The starting design is a nanobody set against an esterase/lipase family protein from Pseudomonadota, with all three of its CDR loops meeting a largely helical patch. Every structure and binding change here is computed by a model that rates predicted interfaces, and none is measured.

Target sequence: MTAIPKTRVLFVHGMGRSPLSGWPMLRQLKAAGFEVGCFGYFTSVESFSCIAERLARRIAEIAAQGEYILIGHSLGGVLIRAAVNSLPATVRLPAHVFLLGSPTRASRLAQRFGRNPVFRRLTGDCG

Starting nanobody: QVQLVESGGGLVRPGGSLRLSCAASGSSIRLYILGWYRQAPGKQRELVARITPFGRTEYADSVKGRFTISRDNAKNAVYLQMNSLKPEDTAVYYCNAEDRFGGSEQYWGQGTQVTVSS

Structure prediction before any mutation:
Amino acid sequence: MTAIPKTRVLFVHGMGRSPLSGWPMLRQLKAAGFEVGCFGYFTSVESFSCIAERLARRIAEIAAQGEYILIGHSLGGVLIRAAVNSLPATVRLPAHVFLLGSPTRASRLAQRFGRNPVFRRLTGDCG
Amino acid sequence: QVQLVESGGGLVRPGGSLRLSCAASGSSIRLYILGWYRQAPGKQRELVARITPFGRTEYADSVKGRFTISRDNAKNAVYLQMNSLKPEDTAVYYCNAEDRFGGSEQYWGQGTQVTVSS
């Protein structure tokens, strides 16, 4: 066997935020050995149901690749619940779901999975 | 938690119609998978219809084209419109709410009897 698949993390940002809002946490998780990604949406041009259906399709793609974790901030957490409850029964469920209400919670989550200092640099795409 | 109460069951002749209602209390059902199941005497409980939070539906083959599930999140309720009823539809019908978030929890109502006979 060549490699053990990394656990994937998908971050879903809150209302009025961007996928980059989770970058400090995601950088620390990447350093801790996770494969990280983020999910972007615009509430001004997409309905809640359209966003959640897009998210469900993205989750199904990730689930096909192995074990995964979902992290949602504010509205992102509500979207995750809706998306998970819209998945076909055959799709692997997430190993964990973390619901964040504040930046302090985001910092604590990164500390729990990683031991690195605060990350201060954006490197572009979340993944 | 979520408490579910069914209503609208009864006796109806073949070819008739009934509308089942399920009122939920305790929590909003907006993000739940909602469903109707039925159990005839001596048989296992089977799925009749299911509706996701966004309105995607699934039906048992035996009821497709005759039954319609719908949800009303504002009234915290789910409905089953049953048309062209057959004696084979005789069963106790149960309302179900499912949340797969955090480990797959299900809530069930007490059931309502539907009897289709001459």
């Amino acid at each position: 066997m060549t490699a053990i698949p990394k656990t994937r993390v998908l971050f879903v940002h809150g209302m009025g935020r961007s996928p980059l809002s989770g970058w400090p946490m995601l950088r620390q998780l990447k350093a801790a050995g996770f494969e990280v990604g983020c999910f972007g949406y615009f509430t001004s041009v997409e309905s809640f149901s359209c966003i959640a259906e897009r998210l469900a399709r993205r989750i199904a793609e990730i689930a096909a690749q192995g074990e995964y974790i979902l992290i949602g901030h504010s509205l992102g957490g509500v979207l995750i619940r809706a998306a998970v409850n819209s998945l076909p029964a055959t799709v692997r469920l997430p190993a964990h779901v973390f619901l964040l209400g504040s930046p302090t919670r985001a910092s604590r989550l990164a500390q729990r999975f990683g031991r690195n200092p605060v990350f201060r640099r954006l490197t572009g795409d979340c993944g | 938690q979520v408490q579910l109460v069914e209503s609208g069951g009864g006796l109806v002749r073949p070819g008739g119609s009934l509308r089942l209602s399920c009122a939920a209390s305790g929590s909003s059902i907006r993000l739940y998978i909602l469903g109707w199941y039925r159990q005839a005497p001596g048989k296992q409980r089977e799925l009749v219809a299911r509706i996701t939070p966004f309105g995607r539906t699934e039906y048992a083959d035996s009821v497709k084209g005759r039954f319609t599930i719908s949800r009303d999140n504002a009234k915290n309720a789910v409905y089953l419109q049953m048309n062209s009823l057959k004696p084979e539809d005789t069963a106790v019908y149960y309302c179900n709410a499912e949340d797969r978030f955090g480990g797959s929890e299900q809530y069930w109502g007490q059931g309502t009897q539907v009897t289709v006979s001459s």

Numbering runs sequentially along each chain, without an antibody scheme. In CDR1, Leu31 rests on target Arg81 and Ala82 and hydrogen-bonds through its backbone to target Asn85, which binder Ile33 and Pro53 also touch. In CDR2, Phe54 lies against target Phe48, Ser49, Ala52 and Ala82, while binder Arg56 forms a salt bridge with target Glu53. In CDR3, Asp99 pairs with target Arg81 and Asn85, Arg100 hydrogen-bonds to target Asn85 and Leu87, and Phe101 sits among target Ile80, Arg81, Val97 and Leu99. Each step alters the parent sequence, meaning the best design so far.

The first swap, p.Arg100Glu, reverses the charge of a residue that hydrogen-bonds to the backbone of target Leu87 and, through its own backbone, to target Asn85. Predicted binding is greatly reduced, and the nanobody can no longer be placed reliably. Arginine's charge, its reach or both may matter here.

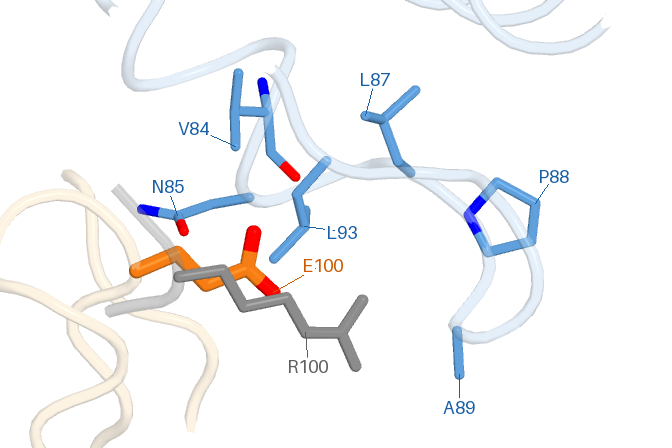
The p.Arg100Glu swap is overlaid on the parent pose near target Asn85, Leu87 and Leu93, with the old side chain gray, the new one orange and target residues blue. Dashes in these pictures mark polar contacts in a single prediction; the description keeps to bonds found in a majority of the models.

With p.Arg100Ser, a small neutral residue replaces the same link to target Asn85 and Leu87. Again predicted binding is greatly reduced, and no dependable arrangement emerges. This suggests that losing arginine is costly even when no negative charge is introduced.

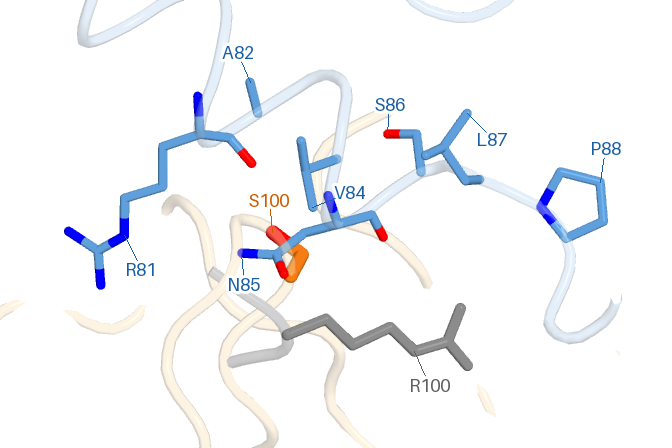
The p.Arg100Ser swap is overlaid on the parent pose beside target Val84, Asn85 and Leu87.

In CDR1, p.Ile33Val trims a carbon from a side chain that leans on target Asn85. Predicted binding is reduced. The variant's placement is uncertain, so it is only an inference that valine falls short of a useful contact.

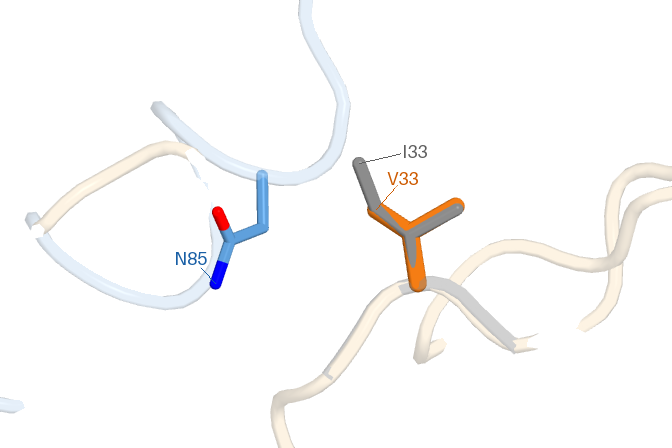
The p.Ile33Val swap is laid onto the parent pose next to target Asn85.

The step p.Asp99Trp/p.Phe101Tyr replaces the salt bridge partner of target Arg81 with a bulky aromatic and adds a hydroxyl to the ring lying on target Ile80, Val97 and Leu99. Predicted binding is sharply reduced, with no trustworthy model of the complex. Crowding by tryptophan or a hydroxyl in nonpolar surroundings could be responsible, but the effects cannot be separated.

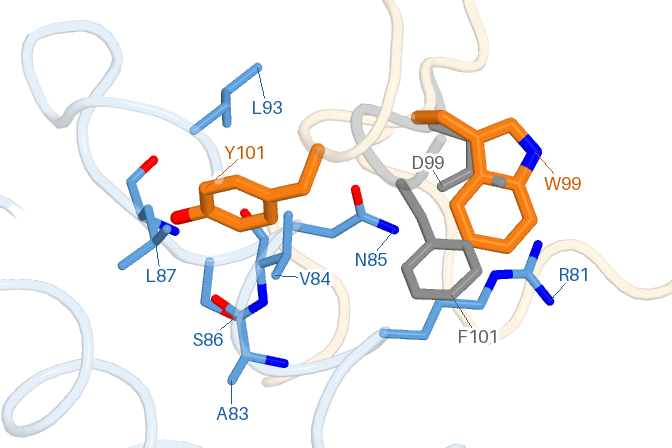
The p.Asp99Trp/p.Phe101Tyr pair is overlaid on the parent pose near target Arg81, Val84 and Asn85.

Next, p.Thr52Val/p.Ser104Ile makes two polar positions hydrophobic. Binder Thr52 only grazes target Asn85 and Ser86, and binder Ser104 has no consistent partner. Predicted binding is improved, and both swaps enter the parent sequence. Val52 now settles against target Ser86, and Ile104 reaches target Leu93. Valine keeps threonine's shape without a hydroxyl that must shed water, while isoleucine offers a nonpolar partner for leucine. Either or both could supply the gain.

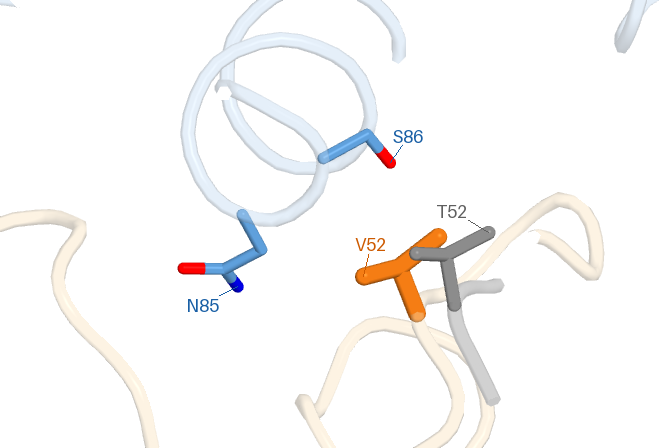
The p.Thr52Val swap is shown with target Asn85 and Ser86.

On this background comes p.Leu31Phe/p.Arg100Val. Binder Leu31 lies against target Val78, Arg81 and Ala82, binder Arg100 now rests on target Leu93, and both backbones hydrogen-bond to target Asn85. The result is greatly reduced predicted binding, without a reliable placement. Losing arginine could be explanation enough, so little can be concluded about the phenylalanine.

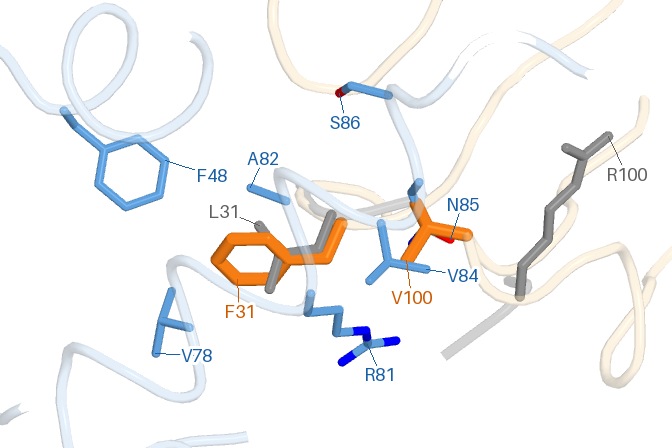
The p.Leu31Phe/p.Arg100Val pair is laid onto the parent pose near target Val78, Arg81, Ala82 and Asn85.

In CDR2, p.Phe54Leu puts a smaller, branched side chain in place of a ring that touches target Ser49, Ala52, Glu53 and Ser86 in the parent. Predicted binding is greatly improved, and the swap is kept. Leu54 gives up target Ser49, retains the other contacts and adds a hydrogen bond from its backbone to target Ser86. Binder Arg56 also gains a hydrogen bond to the backbone of target Leu87. The smaller residue probably lets the loop seat closely enough for these bonds to form.

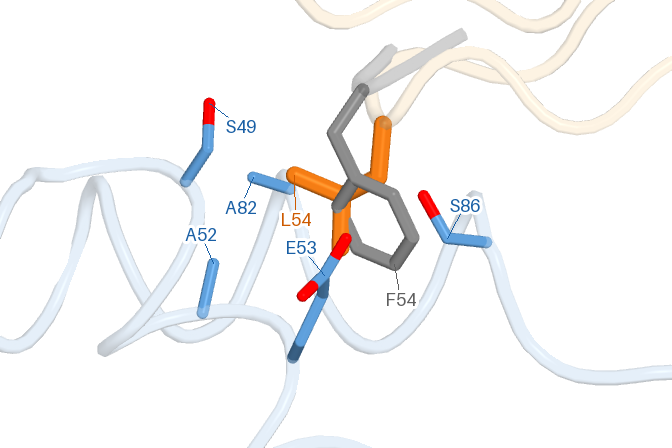
The p.Phe54Leu swap appears among target Ser49, Ala52, Glu53 and Ser86.

The swap p.Phe101Val removes the CDR3 ring, which currently spans target Ile80, Arg81, Val97, Leu99 and Arg120. Predicted binding is improved, so valine joins the parent sequence. It keeps target Arg81 and Val97 and picks up target Val84, while the other contacts lapse. A compact hydrophobic group seems to fit this patch better, even though the ring reaches farther.

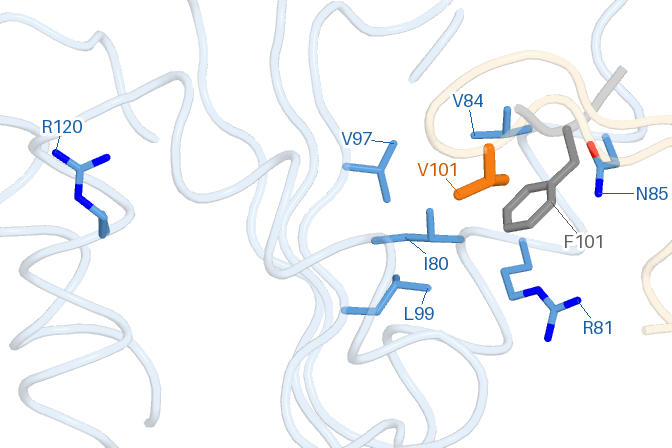
The p.Phe101Val swap is shown with target Ile80, Arg81, Val84, Val97, Leu99 and Arg120.

With p.Arg100Lys, another basic residue takes the position that contacts target Leu93 and bonds through its backbone to target Asn85. Predicted binding is essentially unchanged, and arginine stays. Lysine preserves both interactions. Set beside glutamate and serine, it suggests that a long, positively charged side chain is what counts.

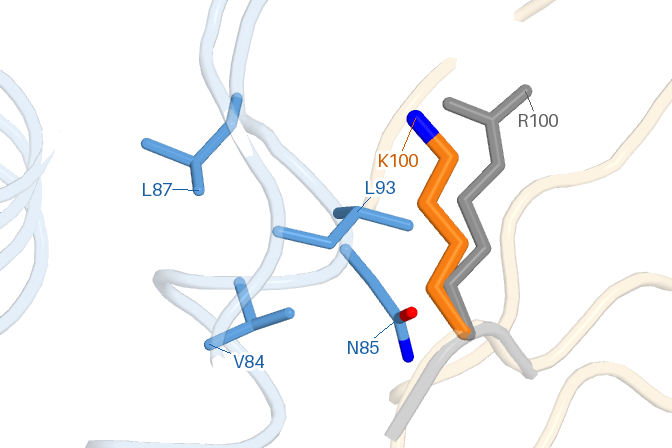
The p.Arg100Lys swap appears beside target Val84, Asn85, Leu87 and Leu93.

The step p.Glu105Asp shortens an acidic CDR3 residue that has no lasting contact with the target. This leaves predicted binding about unchanged, and the swap is not adopted. Aspartate finds no partner either, which probably explains the indifference.

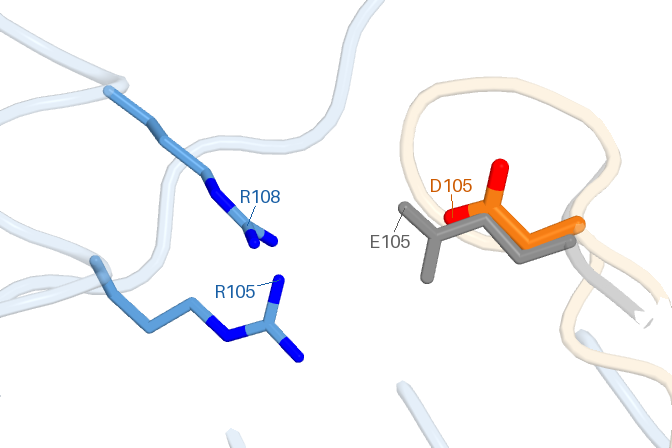
The p.Glu105Asp swap is drawn with target Arg105 and Arg108.

Next, p.Asp99Gly removes the side chain from a residue that forms a salt bridge with target Arg81 and a hydrogen bond with target Asn85. Predicted binding is roughly unchanged, and the parent sequence stands. Glycine merely brushes target Asn85. The aspartate's interactions may do little more than repay the cost of taking its charge out of water.

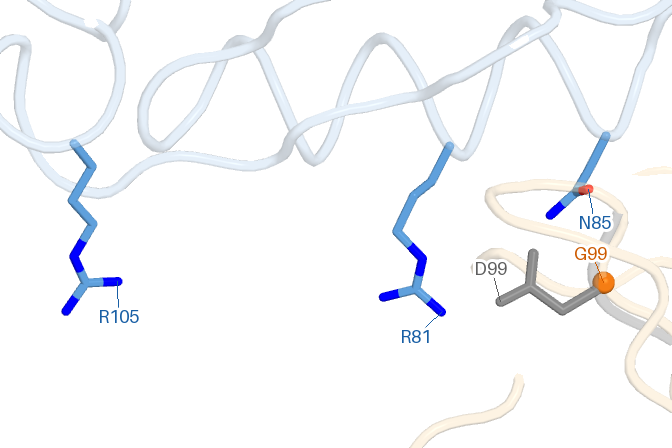
The p.Asp99Gly swap is shown near target Arg81, Asn85 and Arg105.

In p.Leu31Ile/p.Arg100Tyr, the leucine on target Val78, Arg81 and Ala82 becomes its beta-branched isomer, and the arginine on target Leu93 becomes aromatic. Predicted binding is greatly reduced, and the model finds no convincing placement. This fits a need for a long basic residue at binder position 100, although the isoleucine may contribute.

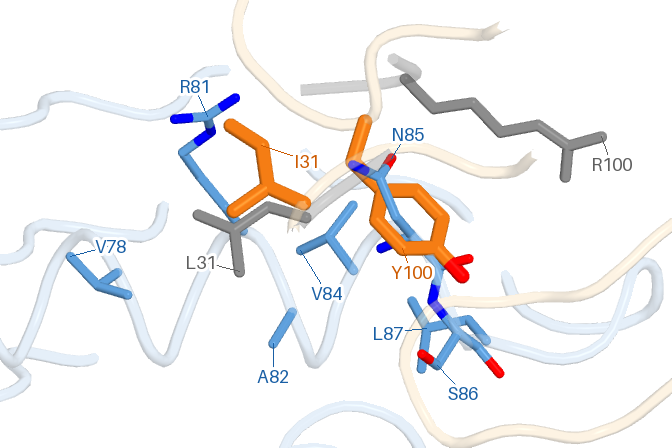
The p.Leu31Ile/p.Arg100Tyr pair is overlaid on the parent pose near target Val78, Arg81, Asn85 and Leu87.

The swap p.Glu98Thr takes the charge off a residue in only glancing contact with target Asn85. Predicted binding is effectively unchanged, so glutamate remains. Threonine is just as peripheral. Binder Arg100 regains its hydrogen bond to the backbone of target Leu87, but with no evident benefit.

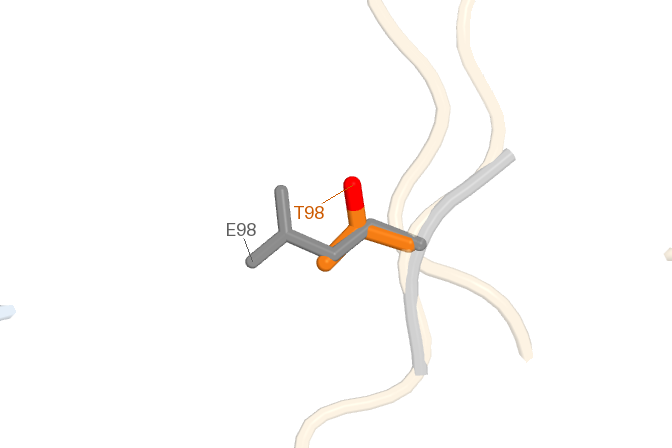
The p.Glu98Thr swap is shown with no target residue close enough to draw.

The step p.Asp99Ser/p.Gly103Phe neutralizes the partner of target Arg81 and Asn85 and adds a ring where glycine makes no regular contact. Predicted binding is about unchanged, and neither swap is retained. Ser99 hydrogen-bonds to target Asn85, while Phe103 finds no stable partner. Once more, the salt bridge looks dispensable.

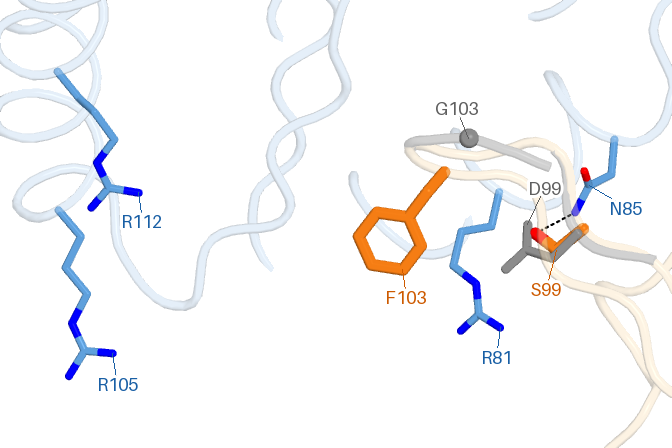
The p.Asp99Ser/p.Gly103Phe pair appears with target Arg81, Asn85, Arg105 and Arg112.

With p.Asp99Pro, a cyclic residue replaces that same partner of target Arg81 and Asn85. Here predicted binding is greatly reduced. Proline only skims target Asn85, and although the backbone of binder Val101 gains a hydrogen bond to that residue, binder Arg30 loses its contact with target Phe48 and binder Pro53 leaves target Ala82. Since glycine and serine are tolerated, the likely cause is proline's constrained backbone reshaping CDR3 and shifting the other loops.

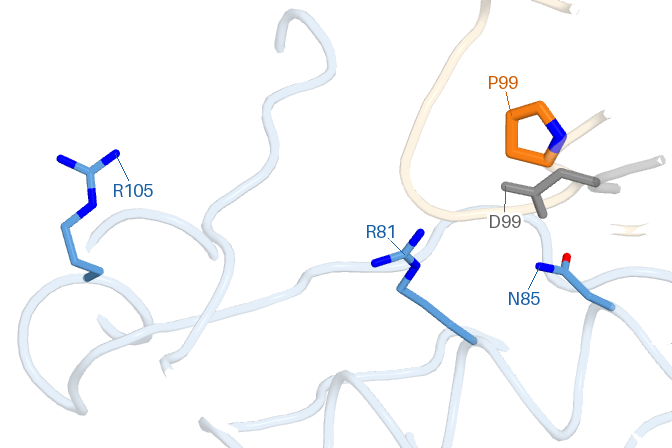
The p.Asp99Pro swap is drawn beside target Arg81, Asn85 and Arg105.

The swap p.Val101Ile adds a carbon to the side chain nestled against target Arg81, Val84 and Val97. Predicted binding is essentially unchanged, and valine stays. Isoleucine touches the same residues, so the patch appears to accept either branched aliphatic group.

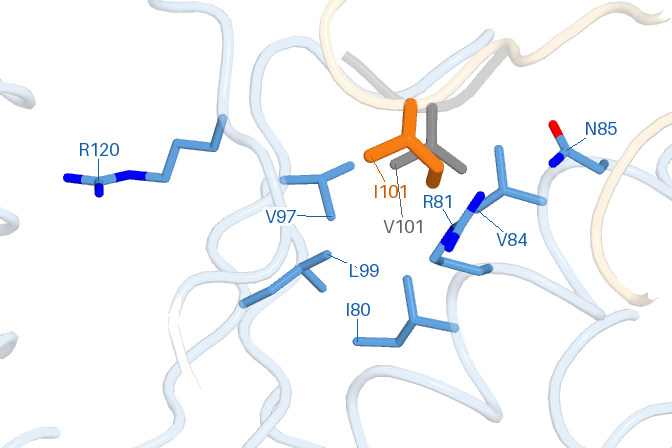
The p.Val101Ile swap is shown among target Arg81, Val84, Val97 and Leu99.

In p.Glu105Gln, an amide replaces an acid that does not steadily engage the target. Predicted binding is about unchanged, and the parent sequence is kept. Glutamine is equally unengaged, suggesting that charge matters here no more than length does.

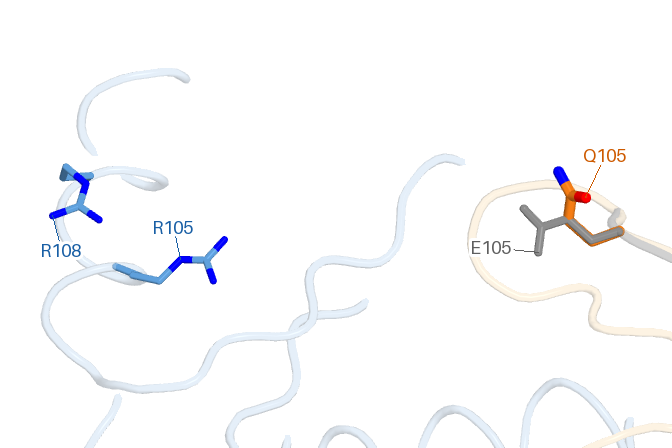
The p.Glu105Gln swap appears with target Arg105 and Arg108.

In CDR1, p.Arg30Trp places a broad aromatic where arginine lies against target Phe48. Predicted binding is effectively unchanged, and the swap is not carried forward. Tryptophan keeps that contact and extends to target Val78. The contacts do not explain why the extra packing earns nothing.

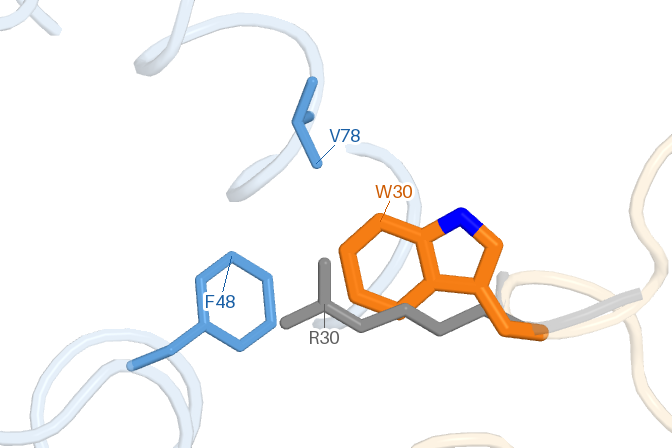
The p.Arg30Trp swap is shown with target Phe48 and Val78.

The best design overall carries p.Thr52Val/p.Phe54Leu/p.Phe101Val/p.Ser104Ile. Its predicted binding is greatly improved over the start, and its interface is modelled with confidence.

Final nanobody: QVQLVESGGGLVRPGGSLRLSCAASGSSIRLYILGWYRQAPGKQRELVARIVPLGRTEYADSVKGRFTISRDNAKNAVYLQMNSLKPEDTAVYYCNAEDRVGGIEQYWGQGTQVTVSS

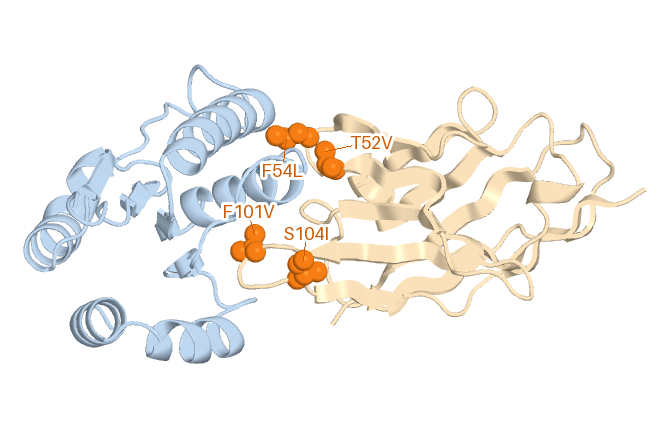
The whole final complex has the target in pale blue and the binder in pale orange, with side chains that differ from the start as orange spheres.

The predictions favor a binder that surrounds the target helix from Val78 to Ser86, with hydrogen bonds centred on its end. The backbones of binder Leu31 and Arg100 bond to target Asn85, the backbone of binder Leu54 bonds to target Ser86, and binder Arg56 reaches the backbone of target Ser86 and Leu87.

Around these bonds, modest aliphatic side chains are favored. Leucine at binder position 54, against target Ala52, Glu53 and Ser86, does much better than phenylalanine. Valine or isoleucine suits binder position 101, against target Arg81, Val84 and Val97. Binder Val52 and Ile104, on target Ser86 and Leu93, are best kept together, since neither is tested alone. Binder position 100 calls for arginine or lysine, and position 33 prefers isoleucine to valine. Keeping binder Leu31 is prudent, although its replacements appear only alongside the loss of Arg100.

The predictions argue against an acidic or small residue at binder position 100, proline at 99, and tryptophan at 99 combined with tyrosine at 101. Binder position 99 otherwise accepts small residues without its salt bridge, and the swaps tried at binder positions 30, 98, 103 and 105 offer latitude but no predicted gain.